The starting design is an 81-residue helical minibinder that lays its first helix against the bacterial glycine cleavage system H protein.

Target sequence: MSDKKYSREHEWVETGADGIATIGITVHAQDALGDVVFVDLPEVGRVLAAGEVAGVVESVKAAADVYAPLSGEVTEVNEGLRNDPSLANSDPLGAGWFFRVRPSAPDEFGTLLDEPGYAEFVKSAS

Starting binder sequence: SYTPEEIIIIYILKFQQRYVYENRGIPEEEFERELREIVRELREEHGIDISFKEFLEIALERVEKRDPEAARMVRRLLARQ

Predicted starting complex, target first:
């Protein structure tokens, strides 16, 4: 069973043992974008509402907003991604993570798709 | 491989990344010098012959809605061309 949950905006969410949620973009999203050259990450300490624009990812061919899949305070941003945006392509589900939040509304987890649900969503939307 | 237009966009995005994290608040003269160096590199490294004015027009279109501070500086440079 995958530990990751997914938004319909093509973000993944993975919660660690400390309750902190790590957020990035899916394999589908980075494939659709192509080579990522620019990222805009939220400031640490910013309080996000679910569905709010938290950042931007841009490739040669496309730009996409990165939405907050959960409400919470940003606790960390990926400085490695800031220094090397291509990590979003080469390791989107691992080293290419975008930001971390401390979730403030636990019931929001029920709005996220599991891996099979996300796969079906991507299939139906194509 | 990328088209000439895509190579230009790559340079604009790389500059924008540096500007956001390393160069914000630089004097207009230094901002201009760095952009002119990009145009020189496009010509010398990639054989892409683009005027500074044309480069600024492409750059403005790319940054206008996402980075108002950079857009303002590009507009000031365009007004002088």
């Amino acid at each position: 069973m995958s530990d990751k949950k997914y938004s319909r905006e093509h973000e993944w969410v993975e919660t660690g043992a400390d309750g902190i949620a790590t957020i990035g973009i899916t394999v589908h999203a980075q494939d659709a974008l192509g080579d990522v050259v620019f990222v805009d990450l939220p400031e640490v300490g910013r309080v996000l509402a679910a569905g709010e624009v938290a950042g931007v990812v841009e490739s040669v061919k496309a730009a996409a907003d990165v939405y907050a899949p959960l409400s919470g305070e940003v606790t960390e941003v990926n400085e490695g991604l800031r220094n090397d945006p291509s990590l979003a392509n080469s390791d989107p589900l691992g080293a290419g993570w975008f930001f971390r939040v401390r979730p403030s509304a636990p019931d929001e987890f029920g709005t996220l798709l599991d891996e099979p649900g996300y796969a079906e969503f991507v299939k139906s939307a194509s | 491989s990328y088209t000439p237009e895509e190579i230009i966009i790559i340079y604009i995005l790389k500059f924008q990344q540096r500007y956001v994290y390393e160069n914000r608040g630089i004097p207009e003269e230094e901002f201009e010098r760095e952009l002119r160096e990009i145009v020189r590199e496009l010509r010398e490294e990639h054989g892409i012959d683009i005027s500074f004015k044309e480069f600024l027009e492409i750059a403005l279109e790319r940054v206008e809605k996402r980075d108002p501070e950079a857009a303002r500086m590009v507009r000031r440079l365009l007004a002088r061309q």

Along that helix, binder Glu6, Ile9 and Ile10 surround target Val60. Binder Leu13, Lys14, Gln16 and Val20 cover target Val37 and Phe38, while binder Gln17 and Tyr21 hydrogen-bond to the target's backbone. Farther along the chain, binder Arg62 and Arg66 pair with target Glu58. Every structure and outcome here is computed rather than measured.

Each round makes replacements in the current lead, the best binder so far.

## Round 1: Ile7 and Leu60

Leucine goes in place of Ile7 in the first helix, and glutamate in place of Leu60 in the third. Neither original residue steadily touches the target. The predicted consequence for complex formation is a loss, and both are dropped. No reliable bound arrangement emerges, perhaps because the binder's own packing suffers.

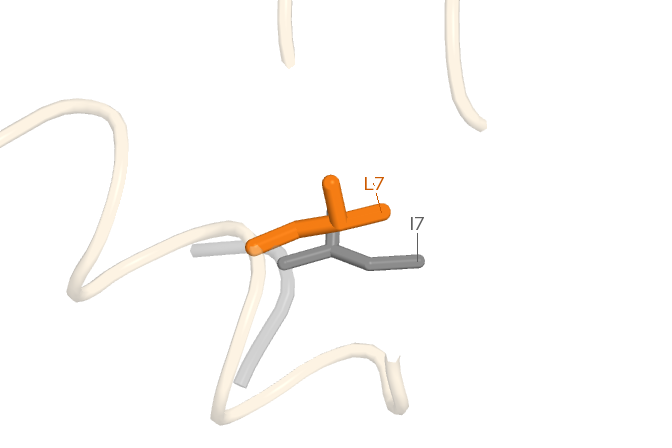
Leucine in place of Ile7, with the old side chain gray and the new orange; target residues, blue in other close-ups, are too distant to appear. Only one of the repeated predictions is pictured each time, with dashes for its possible hydrogen bonds; only those that persist from model to model count as bonds in the text.

## Round 2: Gln16

Arginine goes in place of Gln16, which rests on target Phe38. The takeaway is that predicted binding improves, and this becomes the current lead. Arg16 keeps that contact and adds a salt bridge to target Glu58, so its length and positive charge probably explain the gain.

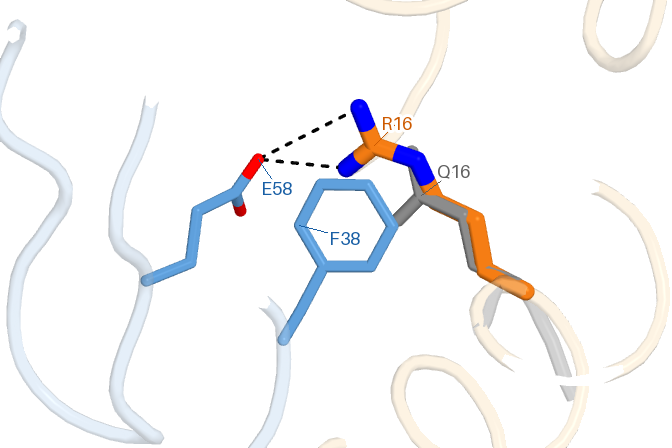
Arginine in place of Gln16, beside target Phe38 and Glu58.

## Round 3: Tyr2 and Gln17

Asparagine goes in place of Tyr2, a loop residue hydrogen-bonded to target Asp35, and tryptophan in place of Gln17, which bonds to the backbone of target Val39 and Arg82. Predicted affinity falls, and the current lead stays. The variant has no dependable placement, possibly because neither newcomer can reproduce those hydrogen bonds.

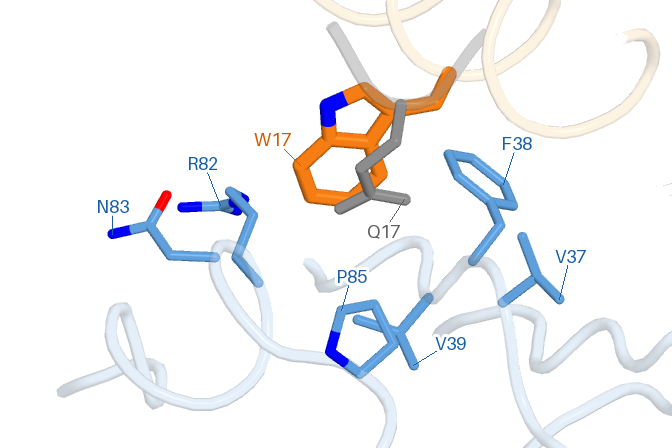
Tryptophan in place of Gln17, near target Phe38, Val39 and Arg82.

## Round 4: Val20 and Ile26

This round puts histidine in place of Val20, which touches target Phe38, and glutamine in place of Ile26, in a loop off the interface. The computed outcome is no real change in binding, so neither is kept. His20 hydrogen-bonds to target Asp40 instead, apparently an even trade.

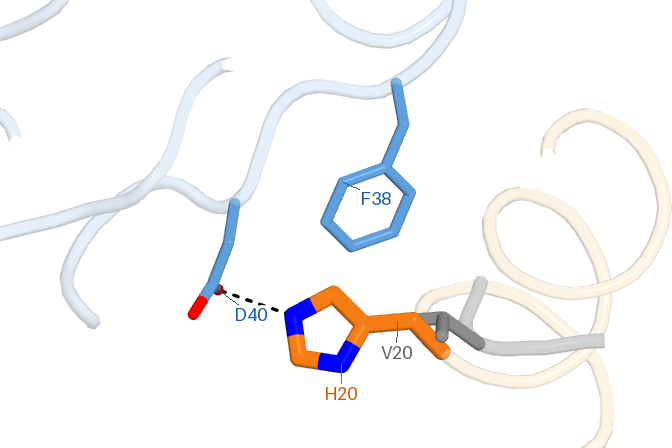
Histidine in place of Val20, with target Phe38 and Asp40.

## Round 5: Asn23, Ile26, Ala59 and Leu77

A loop receives arginine in place of Asn23 and glutamine in place of Ile26, while later helices receive methionine in place of Ala59 and glutamine in place of Leu77. None of the originals has a lasting target contact. Modelled binding is better than that of the current lead, and all four carry forward. The new residues also lack such contacts, leaving the gain unexplained.

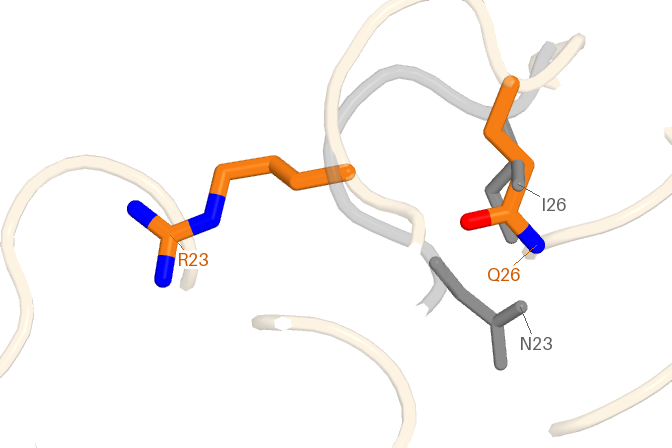
Arginine in place of Asn23 and glutamine in place of Ile26, with the old binder overlaid on the new pose.

## Round 6: Leu13

Asparagine goes in place of Leu13, which nestles among target Val37, Phe38, Glu58 and Ser59. Complex formation is predicted to suffer a large loss, so leucine stays. No convincing complex appears. Asparagine is similar in size but polar, suggesting that this central spot needs a hydrophobic side chain.

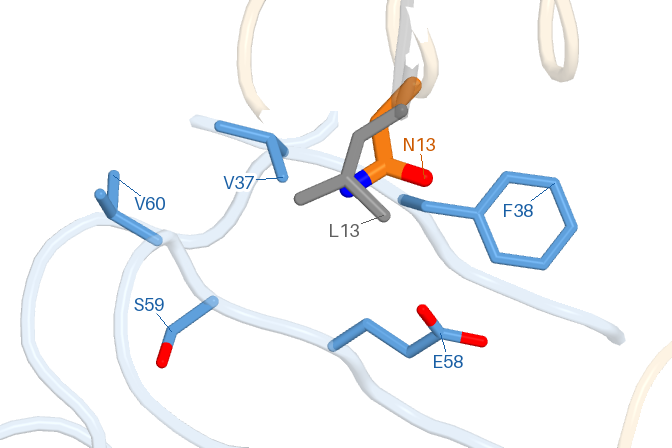
Asparagine in place of Leu13, among target Val37, Phe38, Glu58 and Ser59.

## Round 7: Ile10, Gln17, Arg24 and Arg66

The replacements are tyrosine in place of Ile10, valine in place of Gln17, aspartate in place of Arg24 and tryptophan in place of Arg66. On the target, the originals respectively touch Val60, bond to the backbone, graze Glu43 and meet Ala63. Predicted binding deteriorates sharply, and all are discarded. The binder finds no clear seat, and no single replacement can be blamed.

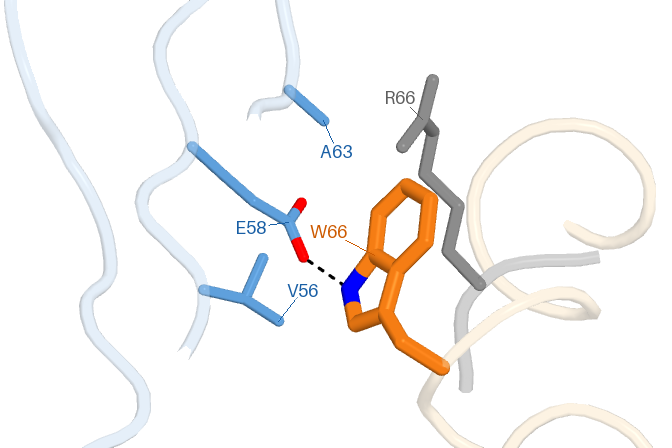
Tryptophan in place of Arg66, near target Val56, Glu58 and Ala63.

## Round 8: Ile7 and Ala70

Leucine goes in place of Ile7, and isoleucine in place of Ala70 in the fourth helix, both off the interface. Expected affinity falls, and neither is kept. The new residues do not engage the target, but binder Arg66 loses touch with target Ala63, hinting at an indirect shift.

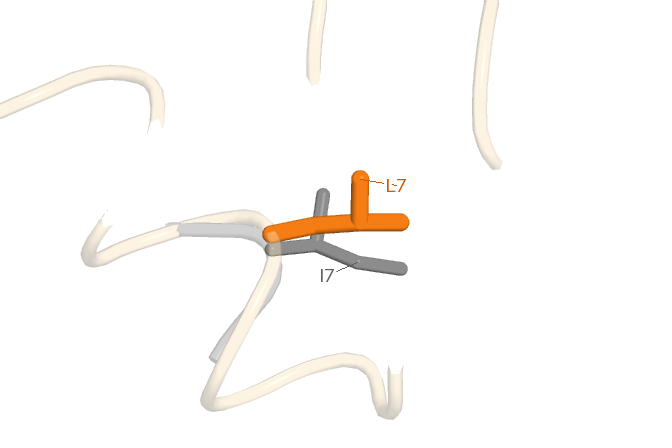
Leucine in place of Ile7, with no target residue near enough to show.

## Round 9: Tyr21 and Phe55

Leucine goes in place of both Tyr21, which hydrogen-bonds to the backbone of target Arg82 and Asn83, and Phe55, a third-helix residue without a target partner. The outcome is a predicted gain in binding, and both join the current lead. Leu21 still leans on target Arg82, but the hydrogen bonds vanish and binder Ile9 leaves target Val60. The contacts do not account for the gain.

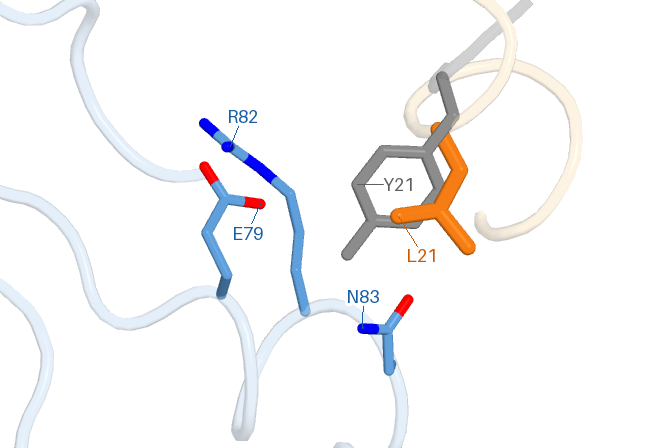
Leucine in place of Tyr21, with target Glu79, Arg82 and Asn83.

## Round 10: Val20 and Val63

Histidine again goes in place of Val20, against target Phe38, now with alanine in place of Val63, which has no steady target contact. Computed binding surpasses that of the current lead, and both are retained. His20 lies against target Phe38, binder Ile9 regains target Val60, and binder Arg66 reaches target Asp65. The helices may settle more favorably, though neither replacement can take sole credit.

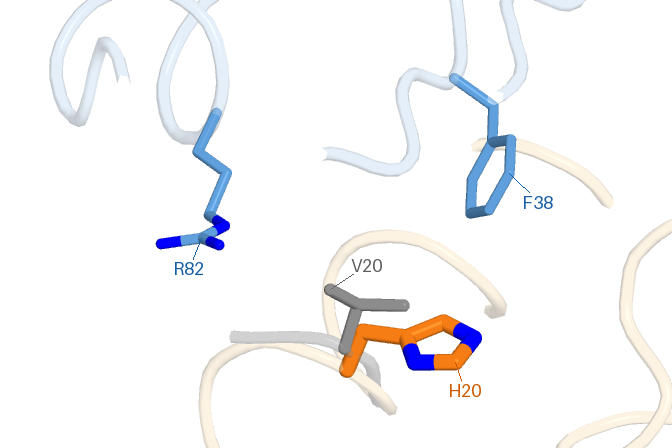
Histidine in place of Val20, beside target Phe38 and Arg82.

## Round 11: Gln17 and Arg62

Isoleucine goes in place of both Gln17, with its backbone hydrogen bonds, and Arg62, which pairs with target Glu58 and bonds to the backbone of target Ser59. For complex formation, the prediction is a large loss, and the pair is rejected. No trustworthy arrangement results, plausibly because isoleucine's side chain offers neither charge nor hydrogen bonds.

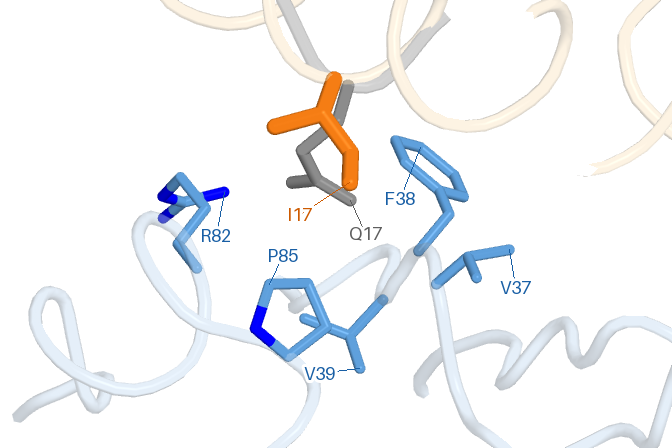
Isoleucine in place of Gln17, near target Phe38, Val39 and Arg82.

## Round 12: Arg16

Proline goes in place of Arg16, which spans target Phe38 and Glu58. Modelled binding deteriorates badly, so arginine stays. The binder no longer docks reliably. Proline cannot form the salt bridge and, lacking a backbone amide hydrogen, probably distorts the main binding helix.

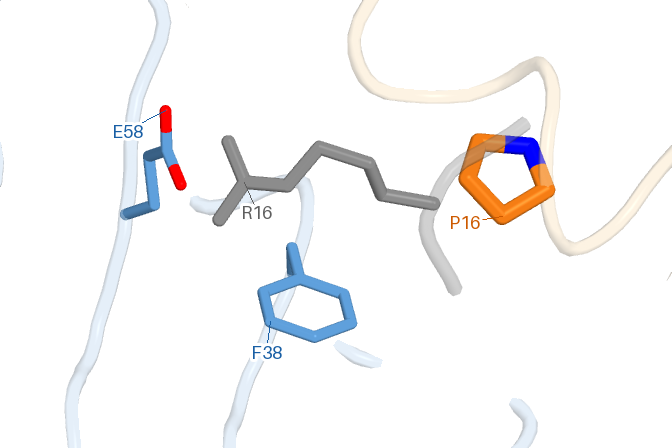
Proline in place of Arg16, with target Phe38 and Glu58.

## Round 13: Ile9, Leu13, Lys14 and Arg66

This round tries valine in place of Ile9, tyrosine in place of Leu13, histidine in place of Lys14 and threonine in place of Arg66. The first three originals cover the target patch around Val37, Phe38 and Val60, while binder Arg66 pairs with target Asp65. Predicted affinity falls steeply, and none is kept. The complex is poorly defined, and crowding by tyrosine is one possible cause.

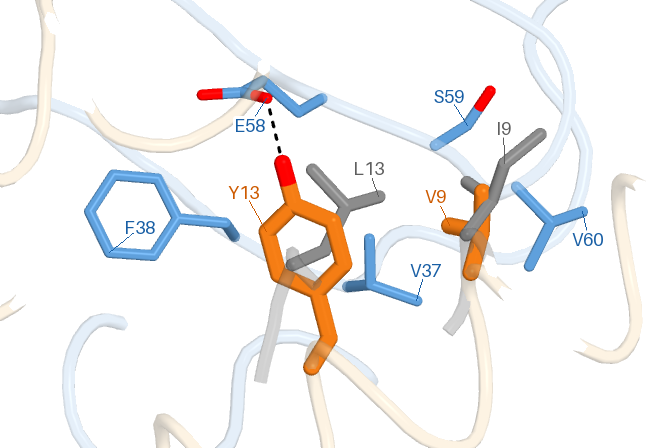
Tyrosine in place of Leu13 and valine in place of Ile9, near target Val37, Phe38 and Val60.

## Round 14: Ile9, Leu13, Gln17 and Arg66

Threonine goes in place of both Ile9 and Leu13, asparagine in place of Gln17 and histidine in place of Arg66. The originals hold the target's hydrophobic patch, backbone and Asp65. The computed outcome is a large loss of binding, so the current lead stands. No credible placement remains, perhaps because shorter side chains cannot reach their partners.

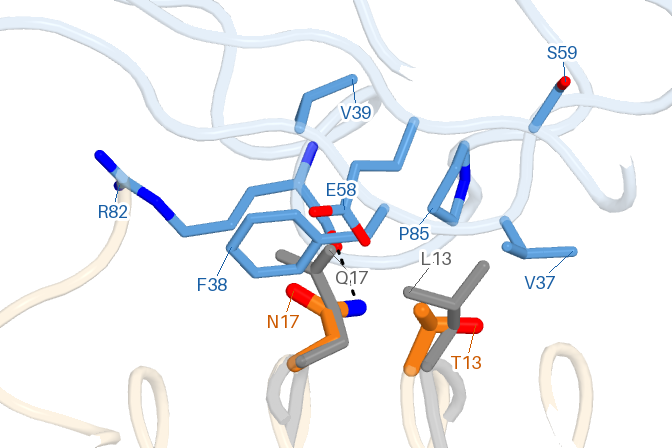
Asparagine in place of Gln17 and threonine in place of Leu13, near target Phe38, Val39 and Arg82.

## Round 15: Glu6 and Leu21

Aspartate goes in place of Glu6, which touches target Val60, and phenylalanine in place of Leu21, which touches target Arg82 and Asn83. Predicted binding is worse than that of the current lead, and both are dropped. Target Val60 and Arg82 stay in contact, but position 21 loses target Asn83, and packing lapses between binder Gln17 and target Pro85 and between binder Arg66 and target Asp65. The fit seems to loosen.

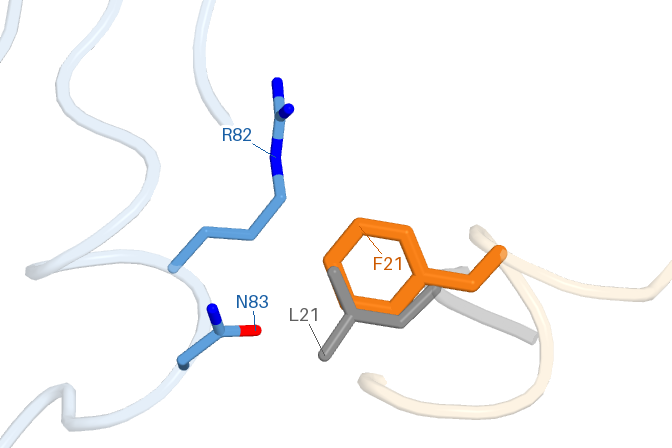
Phenylalanine in place of Leu21, beside target Arg82 and Asn83.

## Round 16: Gln17

Phenylalanine goes in place of Gln17, which touches target Phe38 and Pro85 alongside its backbone bonds. The expected consequence for complex formation is a large loss, so glutamine stays. The binder's position becomes uncertain, probably because the bulky ring cannot supply the amide's hydrogen bonds.

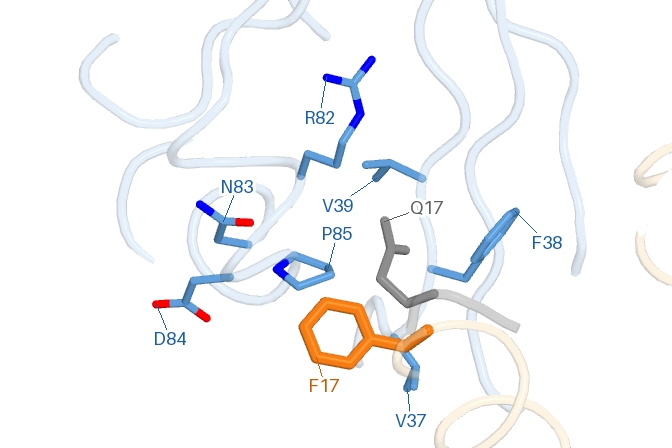
Phenylalanine in place of Gln17, among target Phe38, Val39, Arg82 and Pro85.

## Round 17: Glu6, Ile9, Leu13 and Arg62

Arginine goes in place of Glu6, serine in place of Ile9, valine in place of Leu13 and asparagine in place of Arg62. Together the originals grip the target from Glu58 to Val60. Predicted binding deteriorates greatly, and all are discarded. No well-defined complex forms, possibly because hydrophobic packing and a salt bridge are weakened together.

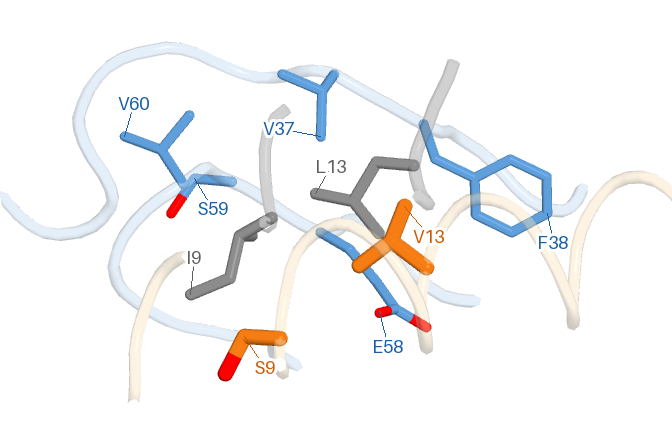
Valine in place of Leu13 and serine in place of Ile9, near target Phe38, Glu58 and Val60.

## Round 18: Arg62

Glutamate goes in place of Arg62, the third-helix partner of target Glu58 and Ser59. Modelled affinity falls sharply, so arginine stays. Glu62 puts a negative charge close to target Glu58, and binder Arg66 loses its packing against target Asp65. Attraction turned to repulsion is the likely cause.

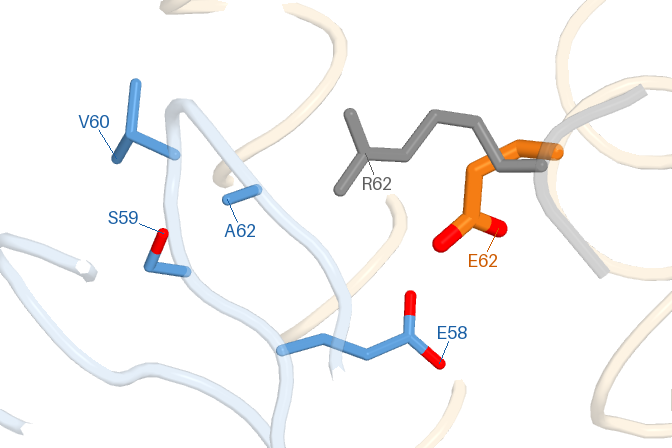
Glutamate in place of Arg62, near target Glu58, Ser59 and Val60.

## The final design

The best design is the lead from round 10, predicted to bind far better than the start and with a confidently modelled interface. It carries Arg16, His20, Leu21, Arg23, Gln26, Leu55, Met59, Ala63 and Gln77.

Final binder sequence: SYTPEEIIIIYILKFRQRYHLERRGQPEEEFERELREIVRELREEHGIDISFKELLEIMLERAEKRDPEAARMVRRQLARQ

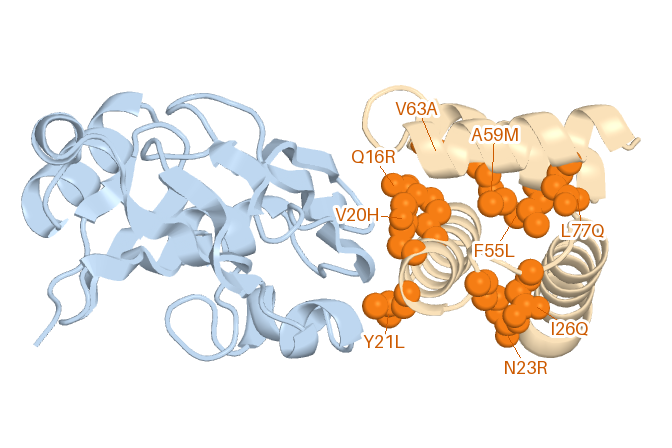
The final complex, with the target pale blue, the binder pale orange and side chains that differ from the start as orange spheres.

The predictions favor an unbroken helix with hydrophobic Leu13 against target Val37 and Phe38, and Gln17 hydrogen-bonded to the backbone of target Val39 and Arg82. Binder Ile9 and Ile10 cover target Val60, though neither is tested alone. The target's acidic residues suit arginine, at binder positions 16 and 62 for Glu58 and, less certainly, at 66 for Asp65. Binder positions 20 and 21 allow some variation, and replacements outside the interface can matter in either direction. The predictions argue against a polar residue at 13, proline at 16, a hydrophobic residue at 17 and a negative charge at 62.